The target is human coiled-coil-helix-coiled-coil-helix domain-containing protein 7 (CHCHD7).

Target sequence: MPSVTQRLRDPDINPCLSESDASTRCLDENNYDRERCSTYFLRYKNCRRFWNSIVMQRRKNGVKPFMPTAAERDEILRAVGNMPY

Starting nanobody, numbered sequentially along the chain: EVQLVESGGGLVQPGRSLTLSCAASGFTFSSYAMGWYRQAPGKQRELVAAIYSGSTLYADSVKGRFTISRDNAKNSIYLQMNSLRPEDTALYYCAAPEYDWGTYFDWLGYDYWGQGTQVTVSS

In silico complex, binder last:
């Protein structure tokens, strides 16, 4: 059976895995000095903000799943043109 | 303002049970993913259990012994801890995200944390 950690890393559920991993790596490399990692946390926060806006739009329009799958997210990002986070 | 307040911790003997409570305020509770984390001295914080819309997730180390539940009328989540072991000794935290993404449970995705309630299991 997959571990809890493996399920939390499902790309269809978690849109911001890369940003989360970059933030964790920064903390690990800098003895958990959060101030040195603020740029990574900002990218992660912006990623969450962006996908939250998409979730809110899909909830309003009744489109399920409210969090787009990894494939749907790739399509949305291509349509935006520039990385929004 | 979002606030999370944990309670129900204490000192118990191995094999006994405790129920932790987390009262939440300042947000619409019923749709949020919420979780219990714990941290033992000198160790990193680890996920214990999470709940979203009736779905539950448990760390392997507590599966079958712990049960997370939600009471929307009381704006609270609970952690029933049975068959407690010394290795369950930790400060237990309730956590909630800023955004309601459904099933996201990565610890960095939780923005609000309580002050914690201490559980000590010793013979």
């Amino acid at each position: 059976m997959p571990s809890v950690t493996q399920r939390l890393r499902d790309p269809d559920i978690n849109p911001c895995l890369s940003e989360s991993d970059a933030s964790t790596r920064c903390l690990d490399e800098n003895n958990y000095d959060r101030e040195r990692c603020s740029t990574y946390f900002l990218r992660y926060k912006n990623c969450r903000r962006f996908w939250n806006s998409i979730v809110m739009q899909r909830r309003k329009n009744g489109v399920k799943p409210f969090m787009p799958t990894a494939a749907e997210r790739d399509e949305i990002l291509r349509a935006v043109g520039n990385m929004p986070y | 303002e979002v606030q999370l307040v944990e309670s129900g911790g204490g000192l118990v003997q191995p094999g006994r049970s405790l129920t932790l409570s987390c009262a939440a305020s300042g947000f619409t509770f019923s749709s949020y993913a919420m979780g219990w984390y714990r941290q033992a001295p000198g160790k990193q914080r680890e996920l214990v259990a999470a709940i979203y819309s009736g779905s539950t997730l448990y760390a392997d180390s507590v599966k079958g012994r712990f049960t997370i539940s939600r009471d929307n009328a009381k704006n609270s989540i609970y952690l029933q801890m049975n068959s407690l072991r010394p290795e369950d000794t930790a400060l237990y935290y309730c956590a909630a995200p800023e955004y309601d993404w459904g099933t996201y449970f990565d610890w960095l995705g939780y923005d609000y944390w309580g002050q914690g309630t201490q559980v000590t299991v010793s013979s």

Every structure here is computed, and every binding outcome is predicted from those structures rather than measured.

## Variant 1: W107E/Y110M

In the binder's CDR3 loop, Trp107 rests against target Leu27, while Tyr110 has no stable partner. Taken together, W107E/Y110M appears binding-neutral in the prediction, so the starting sequence remains the working design.

Glu107 forms a salt bridge with target Arg34, while binder Gln44 loses its hydrogen bond to target Tyr32. The new charge pair may simply offset the lost bond and packing.

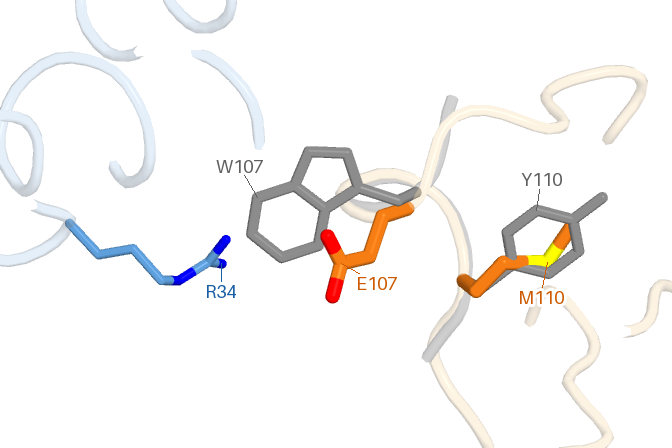
W107E/Y110M near target Arg34, with the old binder laid onto the new pose, old side chains gray, new ones orange and target residues blue. Each close-up shows one of several predicted models, with close polar atoms joined by dashes; a bond that most other predictions lack is treated as absent in the text.

## Variant 2: Y52T/W107E

The binder's Tyr52, in CDR2, grazes target Arg59, and its Trp107 lies against target Leu27. With Y52T/W107E, predicted binding improves, and this becomes the working design.

Neither new residue holds a steady contact, so the contacts do not explain the gain, and neither mutation can take sole credit.

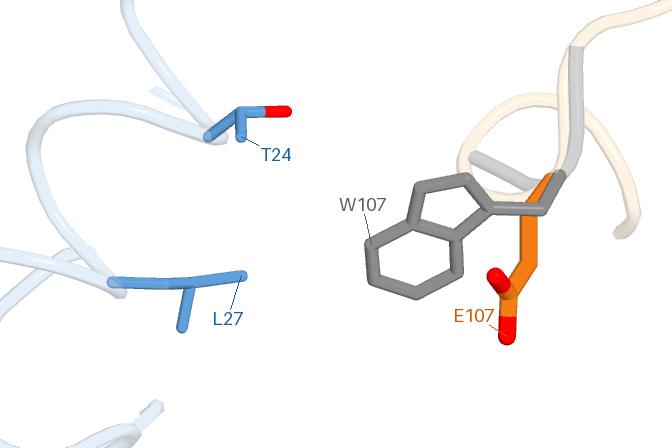
W107E with target Thr24 and Leu27.

## Variant 3: T52E

Binder Thr52 has no lasting contact with the target. Binding-wise, the T52E variant is predicted to be about unchanged, and Thr52 stays.

Glu52 only brushes target Arg7, probably too loosely for the opposite charges to help much. The pose shifts, bringing binder Thr103 against target Tyr44 and Arg48 but breaking hydrogen bonds to target Tyr32 and Arg59.

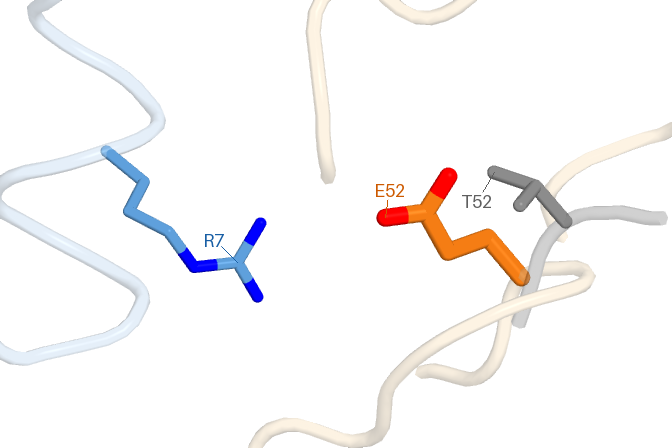
T52E with target Arg7.

## Variant 4: A50V/T52Y

Neither Ala50 nor Thr52 in the binder's CDR2 steadily touches the target. Incorporating A50V/T52Y is not expected to alter affinity appreciably, and the working design stands.

Val50 finds no partner, and Tyr52 just reaches target Val4. In a shifted pose, binder Phe105 meets target Thr5 and Leu8, perhaps balancing lost hydrogen bonds to target Tyr32 and Arg59.

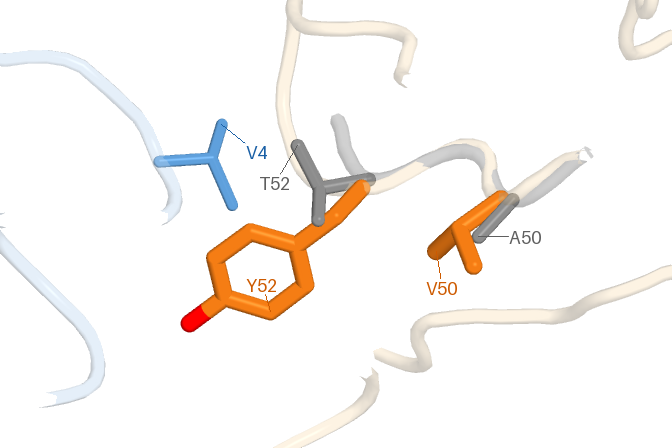
A50V/T52Y with target Val4, the old binder laid onto the new pose.

## Variant 5: T52H

Binder Thr52, still without a stable partner, becomes histidine. Taken on its own, T52H probably disfavors predicted binding, and it is not kept.

His52 makes no steady contact either, so any cost is likely indirect. Binder Glu98 gains a salt bridge to target Lys45, and binder Asp100 loses its backbone hydrogen bond to target Arg59. Neutral variants lose that bond too, leaving the cause unclear.

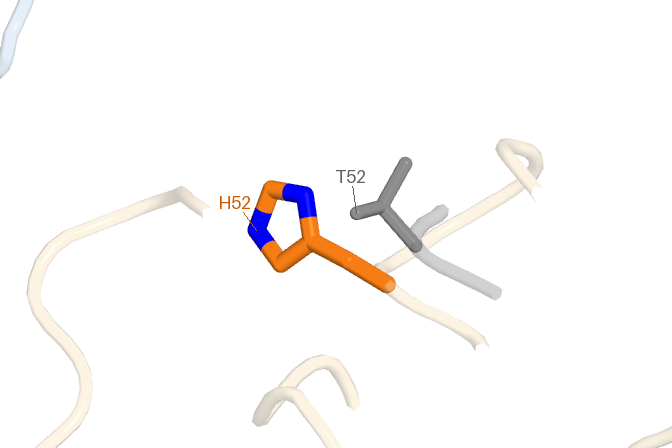
T52H, with no target residue near enough to draw.

## Variant 6: T52Y/T103V

The binder's Thr52 lacks a partner, while its Thr103, in CDR3, leans on target Ile13. With T52Y/T103V, computed binding holds, and neither mutation is carried forward.

Tyr52 now meets target Ile13, and Val103 touches target Leu8 and makes a backbone hydrogen bond with target Asn14. Valine suits a leucine neighbor, but losses elsewhere, including the bond from binder Asp106 to target Tyr44, may cancel the benefit.

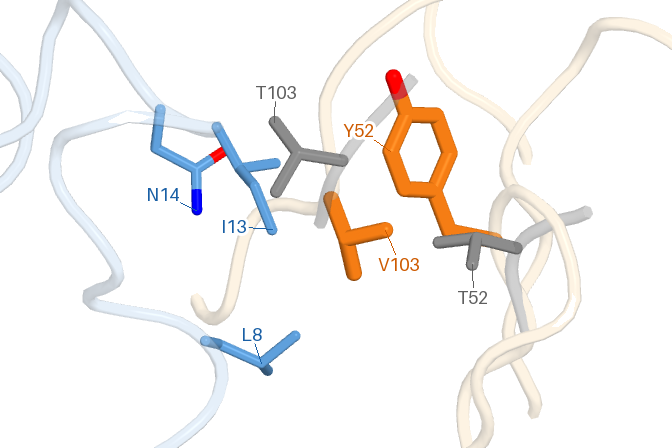
T52Y/T103V with target Leu8, Ile13 and Asn14, the old binder laid onto the new pose.

## Variant 7: T52Y/D106T

Binder Thr52 has no regular contact, whereas Asp106 in CDR3 hydrogen-bonds to target Ser20 and Tyr44. Binding-wise, the T52Y/D106T variant is predicted to be improved, and it becomes the working design.

Thr106 only skims target Ser20 and Thr24, but the pose shifts and Tyr52 settles against target Val4 and Leu8. Binder Phe105 meets target Leu8 and Arg9, and binder Glu107 pairs with target Arg34. The added nonpolar packing and salt bridge plausibly outweigh the lost hydrogen bonds, though the two mutations' shares cannot be separated.

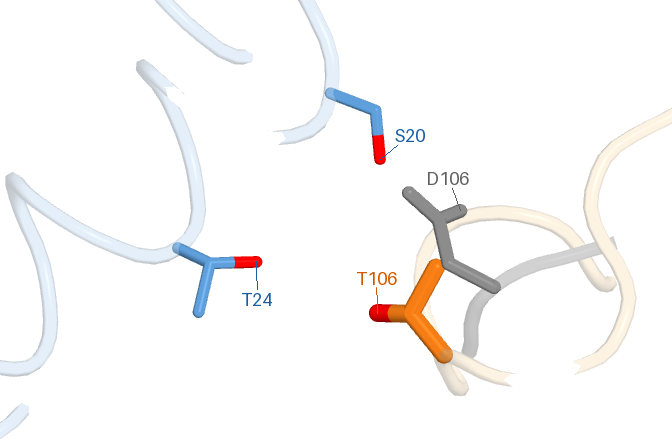
D106T with target Ser20 and Thr24, the old binder laid onto the new pose.

## Variant 8: T106D/E107S

Binder Thr106 lightly touches target Ser20 and Thr24, and neighboring Glu107 forms the salt bridge to target Arg34. Incorporating T106D/E107S is expected to reduce affinity sharply, so both mutations are dropped.

The complex cannot be modelled with confidence, leaving no contacts to interpret. Serine cannot supply the charge that pairs with target Arg34, which may matter, but T106D could also contribute.

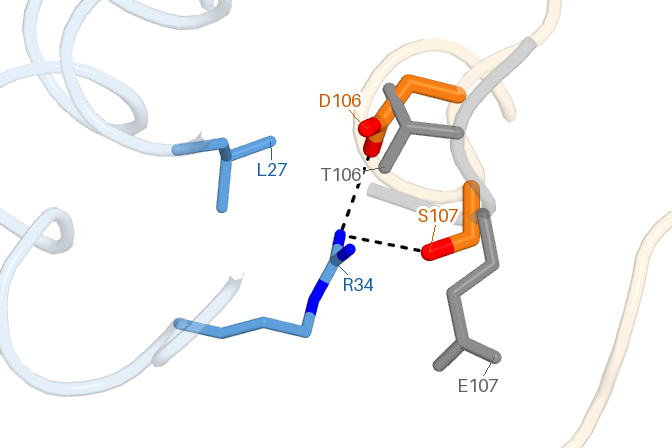
T106D/E107S with target Leu27 and Arg34, the old binder laid onto the new pose.

## Variant 9: A50T/T106D

The binder's Ala50 has no stable partner, and its Thr106 grazes target Ser20 and Thr24. With A50T/T106D, predicted binding worsens greatly, and the working design stays as it is.

Asp106 recovers hydrogen bonds to target Ser20 and Tyr44, while Thr50 makes no steady contact. The pose moves, however: binder Tyr52 leaves target Val4 and Leu8, and binder Trp101 loses a hydrogen bond to target Asn52. Thr50 may disturb the loops indirectly, although similarly sized valine is tolerated in variant 4.

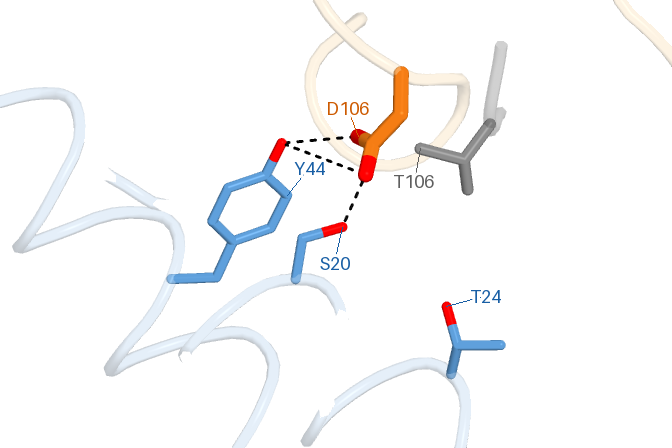
T106D with target Ser20, Thr24 and Tyr44.

## Variant 10: G102D/T106D/Y110F

In the binder's CDR3, Gly102 brushes target Leu8 and Asn14, Thr106 skims target Ser20 and Thr24, and Tyr110 has no lasting contact. Binding-wise, the G102D/T106D/Y110F variant is modelled as about unchanged, and it is not adopted.

Asp102 forms a salt bridge with target Arg48, Asp106 bonds to target Ser20 and Tyr44, and Phe110 remains unengaged. Binder Tyr52 and Tyr104 both leave target Leu8, suggesting that the polar gains come at the price of nonpolar packing.

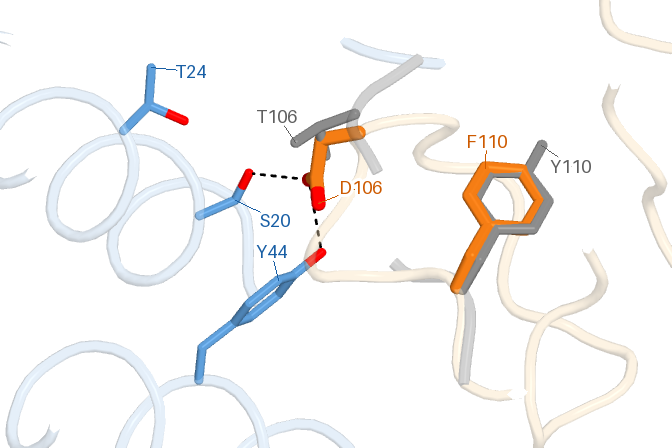
T106D/Y110F with target Ser20, Thr24 and Tyr44.

## Variant 11: G102D/T106D

The same light contacts are at stake: binder Gly102 with target Leu8 and Asn14, and binder Thr106 with target Ser20 and Thr24. Taken as a pair, G102D/T106D appears binding-neutral in the model and is not kept.

Asp102 again pairs with target Arg48 and Asp106 bonds to target Ser20, while binder Tyr52 leaves target Val4 and Leu8, probably a similar trade. Comparison with variant 10 suggests that the hydroxyl of binder Tyr110 matters little.

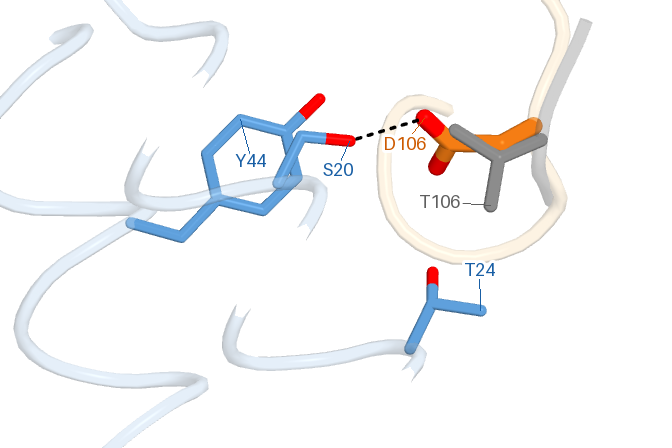
T106D beside target Ser20, Thr24 and Tyr44.

## Variant 12: A96K/F105L/T106D

In the binder's CDR3, Ala96 has no steady contact, Phe105 lies against target Leu8 and Arg9, and Thr106 grazes target Ser20 and Thr24. Incorporating A96K/F105L/T106D is predicted to boost affinity, and all three mutations enter the working design.

Leu105 keeps the contact with target Leu8, and Asp106 bonds to target Ser20 and Tyr44. Lys96 finds no target partner. Binder Thr103 also reaches target Leu8, and binder Leu108 gains a backbone hydrogen bond with target Arg48. The smaller leucine may let the loop satisfy polar and nonpolar partners at once, but no variant isolates it.

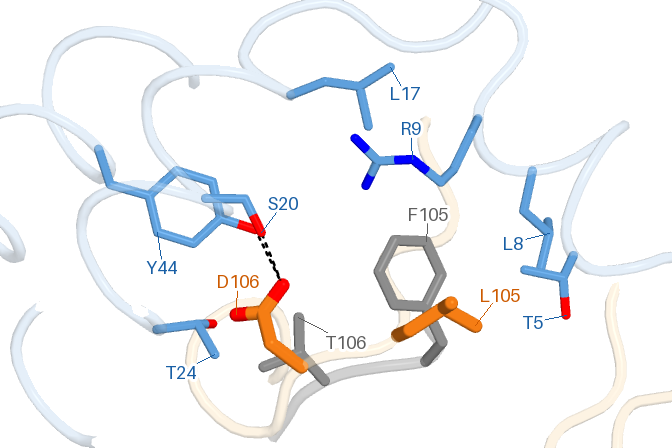
F105L/T106D with target Thr5, Leu8, Arg9, Leu17, Ser20, Thr24 and Tyr44.

## Variant 13: Y110M

Binder Tyr110 still has no stable contact with the target. With Y110M, computed binding holds, and tyrosine is retained.

Met110 is equally unengaged, which probably explains the tolerance. Elsewhere, binder Tyr104 gains a hydrogen bond to the backbone of target Cys16, while binder Asp106 loses its bond to target Ser20.

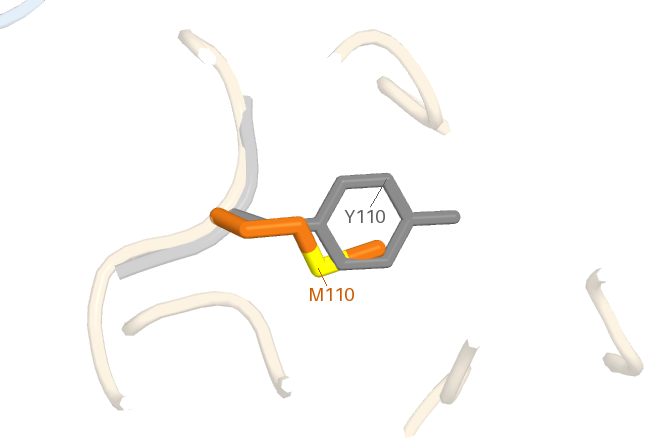
Y110M, with no target residue near enough to draw.

## Variant 14: G102A

Binder Gly102 only just reaches target Asn14. Binding-wise, the G102A variant is predicted to be essentially unchanged, and glycine stays.

Ala102 has no steady partner. Binder Tyr104 gains a hydrogen bond to target Asn14, perhaps compensating as binder Trp101 leaves target Trp51 and binder Thr103 leaves target Leu8.

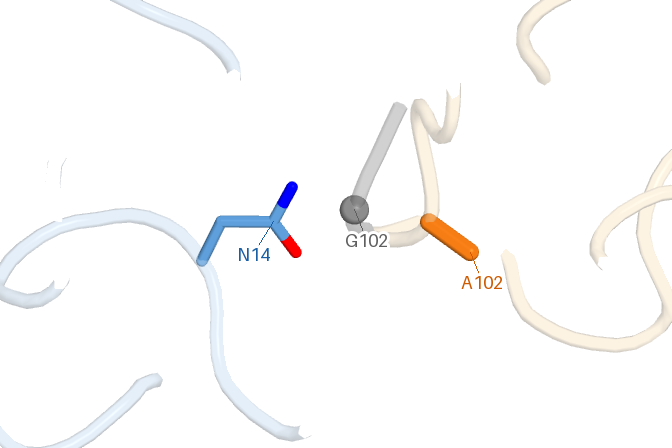
G102A with target Asn14.

## The final design and its interface

The best design overall is variant 12, which differs from the start by A96K/F105L/W107E. It is predicted to bind far better than the starting nanobody, with moderate confidence in the modelled interface.

Final sequence: EVQLVESGGGLVQPGRSLTLSCAASGFTFSSYAMGWYRQAPGKQRELVAAIYSGSTLYADSVKGRFTISRDNAKNSIYLQMNSLRPEDTALYYCAKPEYDWGTYLDELGYDYWGQGTQVTVSS

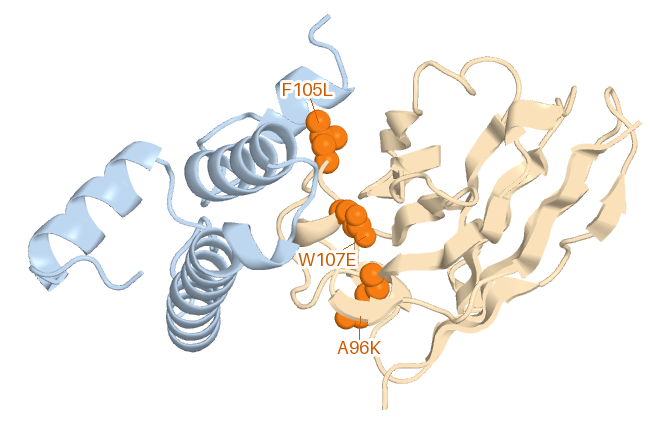
The whole final complex, target pale blue and binder pale orange, with side chains that differ from the start as orange spheres.

The predictions favor an interface carried by CDR3, with aromatic residues at its center. Binder Trp101 lies against target Pro15, Arg48, Trp51, Asn52, Val55 and Met67. Binder Tyr99 covers target Arg48, Arg49 and Asn52, and binder Tyr104 meets target Leu17 and Arg48. These aromatics are never mutated, so the case for them rests on contacts alone.

Around them, the models favor acidic side chains facing the target's arginines: binder Asp100, Glu107 and Asp111 pair with target Arg59, Arg34 and Arg48, respectively. Leucines suit the nonpolar patches, with binder Leu57 on target Val4, binder Leu105 on target Leu8, and binder Leu108 on target Phe41 and Tyr44. Binder Asp106 can accept hydrogen bonds from target Ser20 and Tyr44, but restoring it accompanies better, neutral and far worse predictions, depending on the other mutations.

Binder position 110 tolerates methionine or phenylalanine, and position 102 tolerates alanine. The predictions argue against A50T or E107S combined with T106D, and probably against histidine at binder position 52. They also suggest little benefit in adding polar contacts at the expense of packing around target Val4 and Leu8.